The surface this binder covers is a helical patch on its target, a WYL domain-containing protein. Nonpolar side chains lie there alongside arginines, which offer a partner both a positive charge to pair with and a long stem to rest against.

The target sequence is: MGLDVVLYRLLHSGSGPRRSSSYATVQVVADPHDVLVGLLQRVRGGGRTPLLDRLDPGGELVVAVEQVPGLLAELRWLGELTVSPAEAEQVRRLVALARRCLRDHDAALRFEGD

The starting design, a minibinder of 94 residues, is: SNRSLRIVVRLKNSPPEKVYILVEADDGSEDDWLFDEDGDPVFGPRNPDNSATVEIDEETLTVTVDVSGDEVEVDVFIVDEDGTLTSVTVELDN

In silico complex, binder last:
């Protein structure tokens, strides 16, 4: 299980003082061959992926919808550096997920290691 | 073939806090780019013949897109001063 990226939506139940929050998973882009991890390590610290550089391989990164335009820019640059069809496909899937996040107003992205 | 698309959006709260415009074009090769309400690219098109401009005029946002190809999708993401994001999607194909 590599670095998964999850599109999720924050759900509220109830109203007023009894309101609670939960998350609904909308879509997952899995990384079963650790392609994204390897790609991110090749570019880490180079100054072009400041958002993605916050991510540890075993950690978590939450990307709120207002950060998604910046993520798309980093993914576009990352896509120009892929060296295999598997890397290119992984980046393409993440771009599609990030675009969907922008369209699903109450959604966010979570990168999950392990 | 070249196409020009003009999108006019009426704004609820004028002016918006932030606007992003995402364009995807396909003429046998995919191209995409993202720019803000000032027309500054967050990232630009791969095809230099593809372009877009944006104007905000009181209560109206106008996006003009010129693309090579038969299919284009434009998503306009509008962030209001209270942080609420809304979107408009326009597709053109032949």
């Amino acid at each position: 299980m590599g670095l998964d990226v999850v599109l999720y939506r924050l759900l509220h139940s109830g109203s007023g003082p009894r309101r609670s929050s939960s998350y609904a998973t909308v879509q997952v882009v899995a990384d079963p061959h650790d392609v994204l991890v390897g790609l991110l390590q090749r570019v880490r610290g180079g100054g072009r992926t400041p958002l993605l550089d916050r991510l540890d391989p075993g950690g978590e990164l939450v990307v709120a919808v207002e950060q998604v335009p910046g993520l798309l820019a980093e993914l576009r640059w990352l896509g120009e550096l892929t060296v295999s069809p598997a890397e290119a496909e992984q980046v393409r899937r993440l771009v599609a997920l990030a675009r969907r996040c922008l369209r699903d107003h109450d959604a966010a992205l979570r990168f999950e290691g392990d | 073939s070249n196409r020009s698309l003009r999108i006019v959006v009426r704004l609820k709260n004028s002016p918006p806090e932030k606007v992003y415009i995402l364009v995807e074009a396909d003429d046998g090769s995919e191209d995409d780019w993202l720019f803000d309400e000032d027309g500054d690219p967050v990232f630009g098109p791969r095809n230099p013949d593809n372009s877009a401009t944006v104007e905000i005029d009181e209560e109206t946002l106008t996006v003009t897109v010129d693309v090579s190809g038969d299919e284009v999708e434009v998503d306009v993401f509008i962030v209001d001063e209270d942080g609420t994001l809304t979107s408009v999607t326009v597709e053109l194909d032949n």

All structures and binding outcomes here are computed rather than measured.

In the starting model, the binder's Tyr20, Leu34 and Phe43 together cover the target's Pro69, Leu72 and Ala73, while its Phe77 lies against target Leu102. Other binder residues meet the target's Arg76, Arg99 and Arg103. Each variant is made from the running best and compared with it, beginning with the starting design.

D32N removes the charge from the binder's Asp32, in strand 3, which has a backbone hydrogen bond with target Arg76. The predicted binding outlook is negative, and the edit is dropped. The variant has no reliable placement on the target. Asparagine could make the same backbone bond, so the loss of negative charge near arginines is the likelier cause.

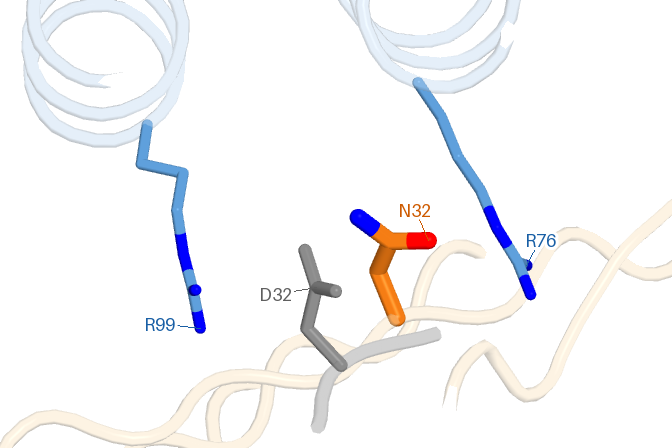
D32N near target Arg76 and Arg99, with the old side chain in gray, the new one in orange and target residues in blue. Throughout, dashed lines are the polar contacts of just the one model drawn; the text follows the consensus of the predictions, so the two can differ.

E24V replaces the binder's Glu24, in strand 2, which rests against target Arg99 and forms a salt bridge with it. The computed consequence for complex formation is a loss. No trustworthy arrangement of the pair emerges, plausibly because valine is short and uncharged and cannot pair with arginine.

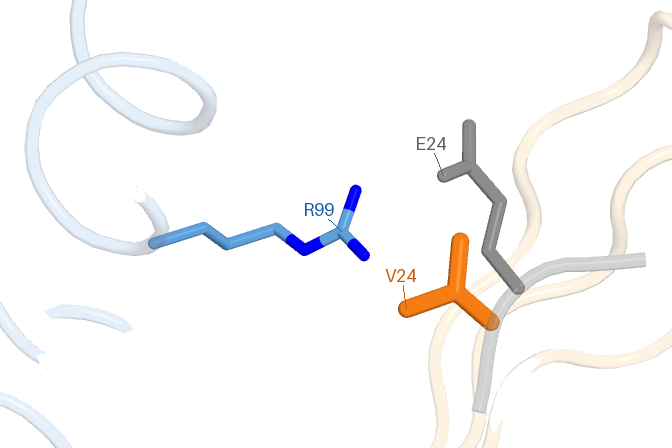
E24V beside target Arg99.

S87D puts an acid in strand 7, where the binder's Ser87 only grazes target Arg103. Due to this edit, the modelled interaction is undermined. The binder's position becomes uncertain, leaving no contacts to explain why. An acid placed near an arginine is evidently no guarantee of improvement.

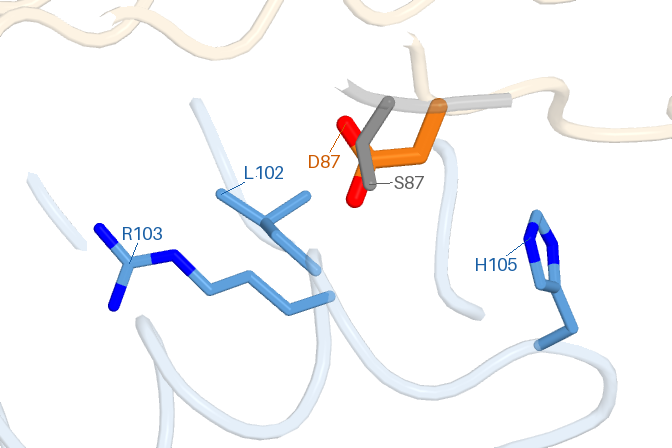
S87D with target Leu102, Arg103 and His105.

F77V shrinks the binder's Phe77, in strand 6, whose ring lies against target Leu102 and Arg103. When introduced into this binder, it is predicted to impair binding. The complex is not modelled with confidence, but valine probably falls short of the surface that the ring covers.

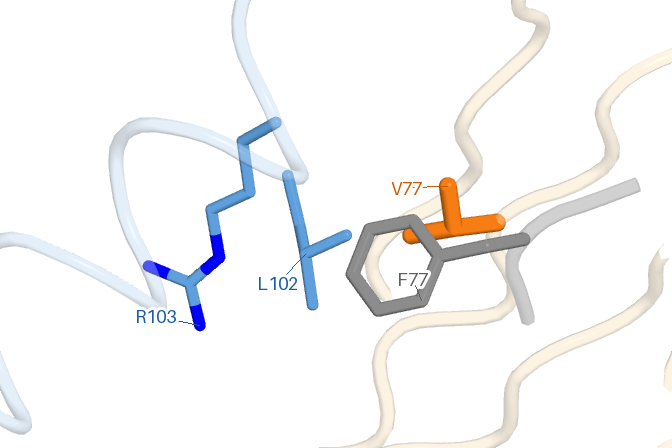
F77V next to target Leu102 and Arg103.

P45Q changes the binder's Pro45, a loop residue in marginal contact with target Arg76. The computed outlook for binding is unfavorable, and no dependable binding geometry is found. Proline restricts the backbone, so it may hold its neighbors Phe43 and Gly44 where they can meet that arginine.

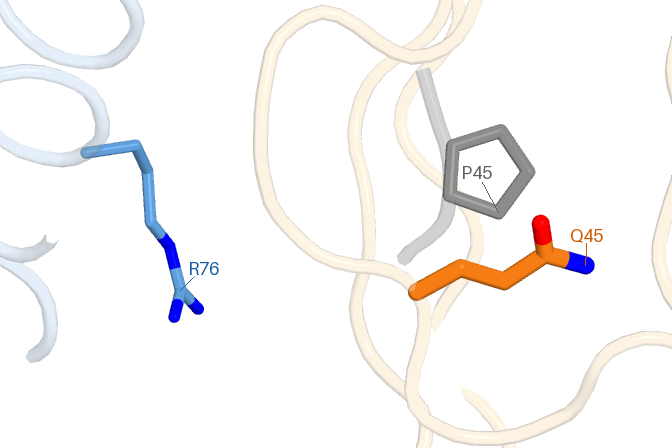
P45Q near target Arg76.

S87Y returns to the binder's Ser87, on the fringe of target Arg103, with a large aromatic side chain. The expected effect on complex formation is a loss, and the variant's placement is unresolved. Aspartate and tyrosine both fare worse than serine, which may reflect a preference for a small neutral residue, though no contacts establish this.

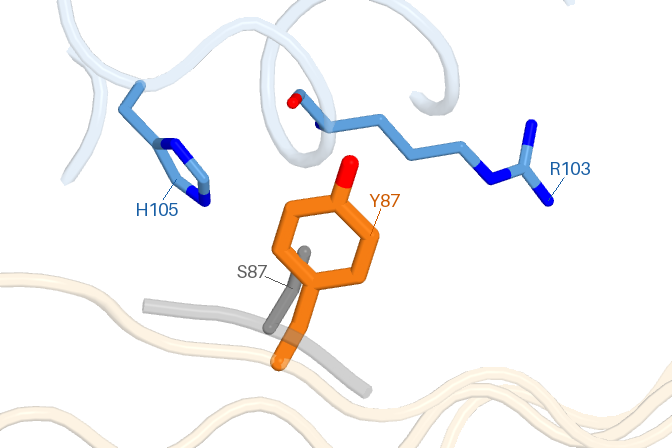
S87Y laid onto the earlier design's pose, with target Arg103 and His105.

R46E reverses the charge of the binder's Arg46, a loop residue that lies against target Arg76 even though both are positive. With this edit, the predicted interaction is weakened. The model offers no convincing complex in which to look for a new salt bridge. Arginines can stack their flat ends together, and such packing may be worth more here than relief from repulsion.

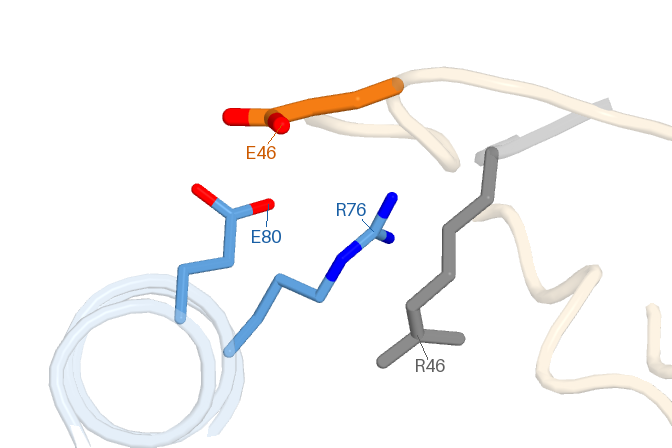
R46E overlaid on the earlier design's pose, with target Arg76 and Glu80.

R3H alters the binder's Arg3, in strand 1, which has no lasting contact with the target. Introduced into the starting design, it greatly improves predicted binding, and this variant becomes the running best. His3 makes no lasting contact either, but the binder shifts on the target. Its Tyr20 now packs against target Leu72 and Leu102 and hydrogen-bonds to Arg99, while the salt bridges from binder Glu24 to target Arg99 and from binder Glu73 to target Arg103 are lost. The better-seated tyrosine may account for the gain, although the contacts do not show how an edit at position 3 brings about the shift.

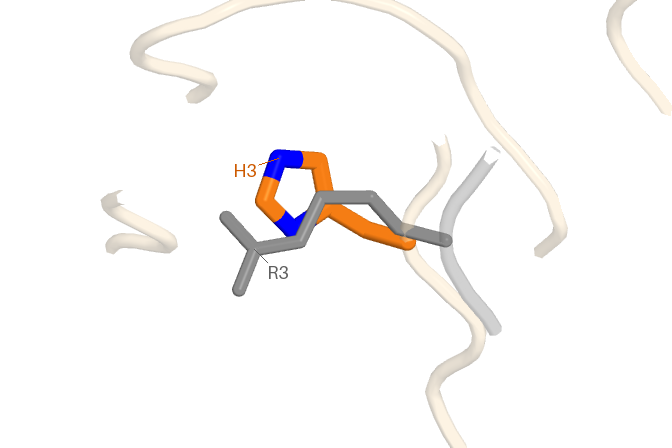
R3H, with the old binder laid onto the new pose and no target residue close enough to draw.

E24V is now made in the design carrying R3H, where the binder's Glu24 forms a salt bridge with target Arg103. The predicted binding outlook is strongly negative, so glutamate stays. The variant finds no well-defined position. Valine fares badly whichever arginine the glutamate starts out paired with, which suggests that the charge matters in both arrangements.

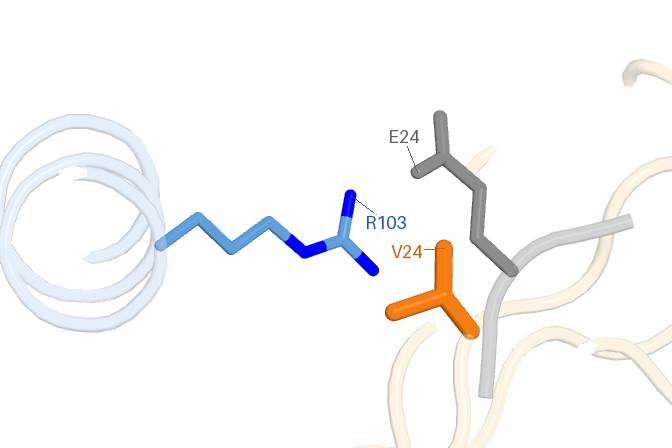
E24V superimposed on the earlier design's pose, with target Arg103.

E24A trims the same binder glutamate, the partner of target Arg103, to a methyl group. The computed consequence for complex formation is a large loss, again without a credible docked structure. Alanine is unlikely to crowd anything, so the missing carboxylate is the simplest explanation for both substitutions.

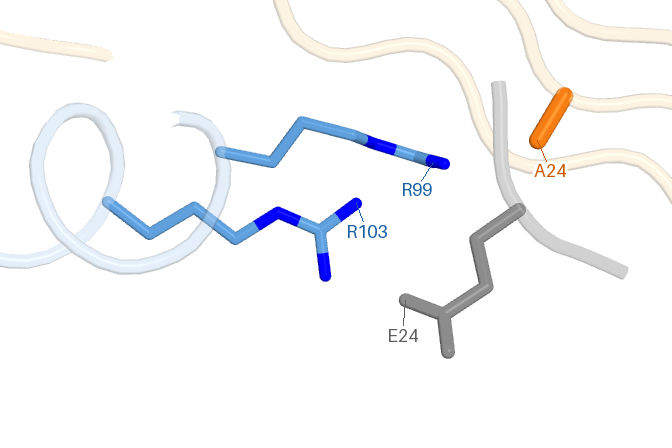
E24A with target Arg99 and Arg103.

E17K reverses the charge of the binder's Glu17, in strand 2, which makes no consistent contact with the target. Due to this edit, the modelled interaction is reinforced, and the running best now carries R3H+E17K. Lys17 has no consistent target partner either. An effect on the binder's own fold or surface charge is possible, but the contacts do not explain the gain.

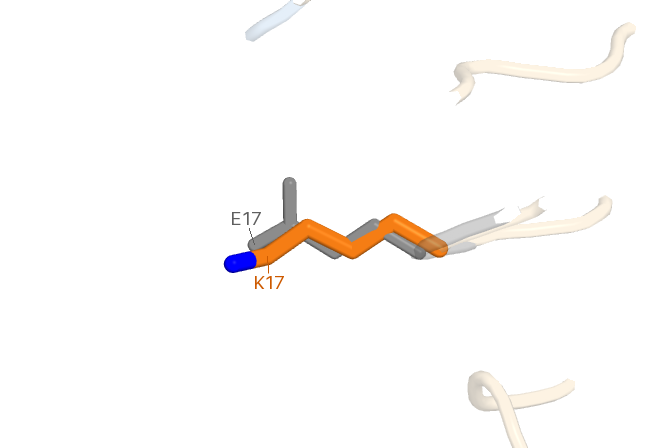
E17K, with no target residue near enough to be shown.

E30N puts a shorter, neutral side chain in place of the binder's Glu30, in strand 3, which lies along target Arg99 and forms salt bridges with both Arg99 and Arg103. In this binder, it is predicted to impair binding severely, and it is not kept. Asn30 has no stable hold on the target. The binder's Glu73 regains its bridge to target Arg103, but its Tyr20 loses the contacts with target Leu72, Arg99 and Leu102. Glu30 therefore seems to anchor the arrangement in which the tyrosine sits well.

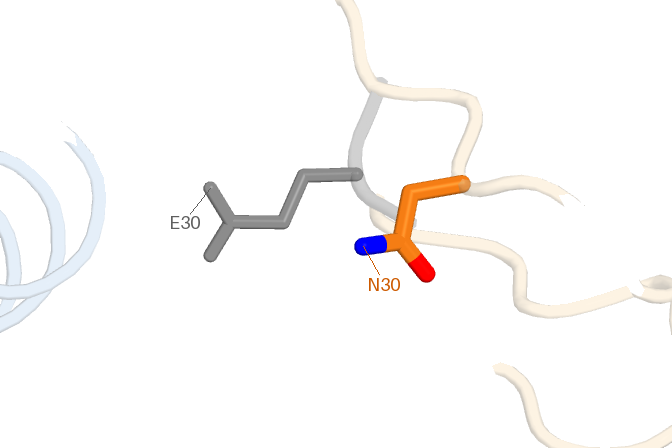
E30N, with the old binder laid onto the new pose and no target residue within drawing range.

F77Y adds a hydroxyl to the binder's Phe77, which in the running best rests on target Leu102. The predicted binding outlook is about neutral, and phenylalanine is retained. Tyr77 touches both Leu102 and Arg103 of the target, while the backbone hydrogen bond between binder Gly44 and target Arg76 disappears. These changes may offset each other. Together with the earlier valine variant, the result suggests that the ring is what counts.

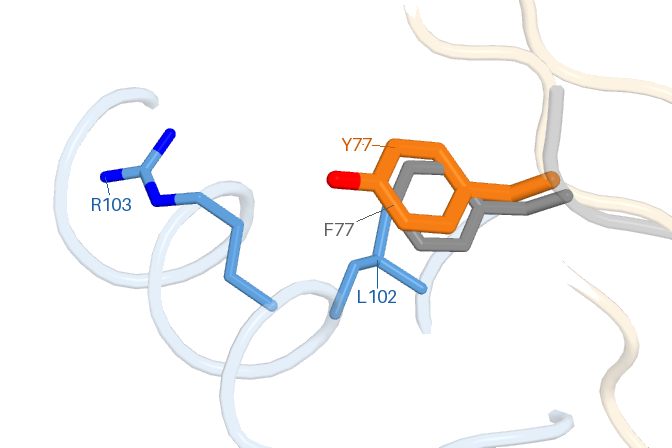
F77Y against target Leu102 and Arg103.

P45D places an acid in the binder's loop at Pro45, which only brushes target Arg76. The expected consequence for complex formation is a heavy loss, and the binder cannot be placed with any certainty. Since both a neutral and an acidic replacement do worse, proline's control of the loop's shape is the likely common factor.

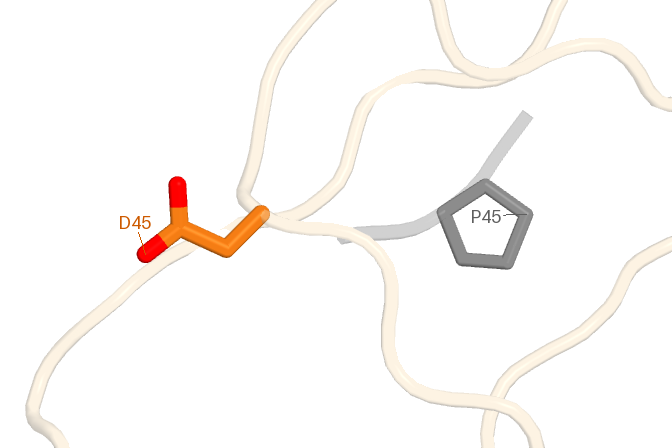
P45D laid onto the earlier design's pose, with no target residue close enough to appear.

D75S removes the carboxylate of the binder's Asp75, in strand 6, which forms a salt bridge with target Arg103. After this edit, the computed interaction is essentially undisturbed, and the running best stays as it is. Ser75 hardly reaches the arginine. The bridge may be dispensable because the binder's Glu24 and Glu30 already pair with the same residue.

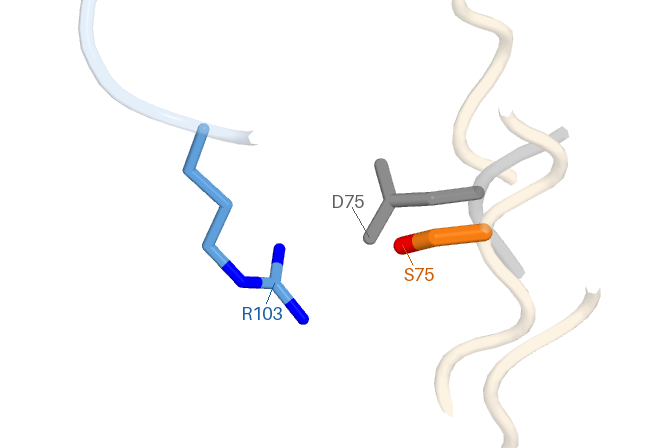
D75S beside target Arg103.

L22K introduces a positive charge in strand 2, where the binder's Leu22 leans on target Arg99. Placed in this binder, it is predicted to impair binding greatly, and leucine stays. No reliable complex results. Lysine probably gives up snug nonpolar packing while bringing a like charge close to the target's Arg99 and Arg103.

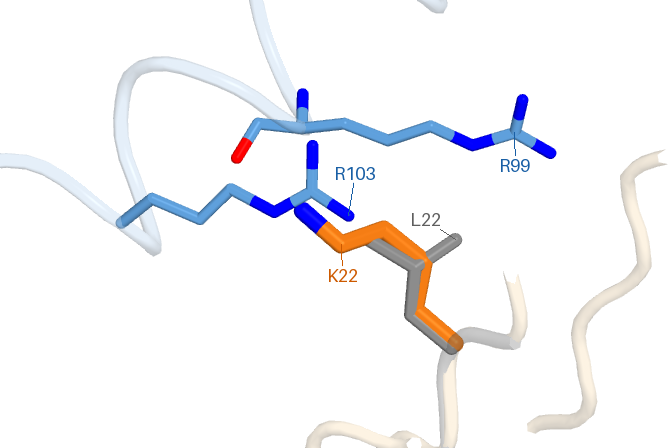
L22K overlaid on the earlier design's pose, with target Arg99 and Arg103.

The best design overall is R3H+E17K. Its predicted binding is far better than that of the starting design, and its interface is modelled with confidence.

Its sequence is: SNHSLRIVVRLKNSPPKKVYILVEADDGSEDDWLFDEDGDPVFGPRNPDNSATVEIDEETLTVTVDVSGDEVEVDVFIVDEDGTLTSVTVELDN

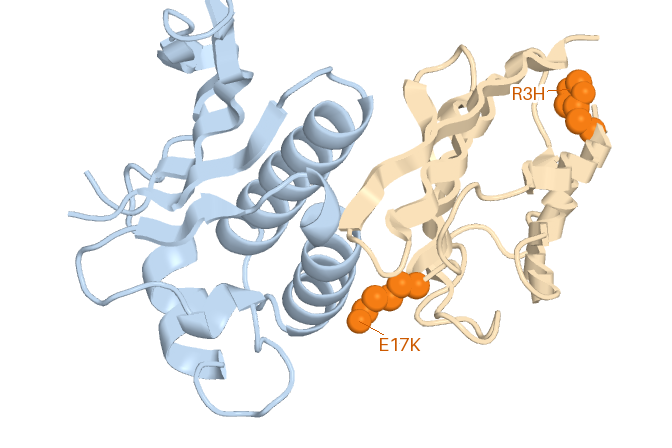
The whole final complex, with the target in pale blue, the binder in pale orange and the side chains changed by R3H+E17K as orange spheres.

Against this target, the predictions favor a binder that meets the arginines with well-placed acids and covers the adjoining nonpolar surface. The clearest needs are for glutamate at binder position 24, paired with target Arg103, and at position 30, paired with Arg99 and Arg103. Aspartate is favored at position 32, where it bridges to target Arg76 and Arg99 in the final model, whereas the acid at position 75 appears optional.

For packing, the models favor the binder's Tyr20 seated against target Pro69, Leu72 and Leu102 and hydrogen-bonded to Arg99, although that tyrosine is never itself edited. They also favor leucine at position 22 and an aromatic ring at 77. The binder's Leu34, Phe43, Val79 and Leu85 complete the nonpolar cover, and its loop by target Arg76 does best with Pro45 and Arg46 intact. Outside the contact surface, histidine at 3 and lysine at 17 are preferred for reasons that remain unclear.

The predictions argue against neutralizing binder positions 24, 30 or 32, putting a positive charge at 22, shrinking the ring at 77 or adding bulk at 87. They also discourage adding acids merely because an arginine is nearby, since those at positions 45, 46 and 87 all lower predicted binding.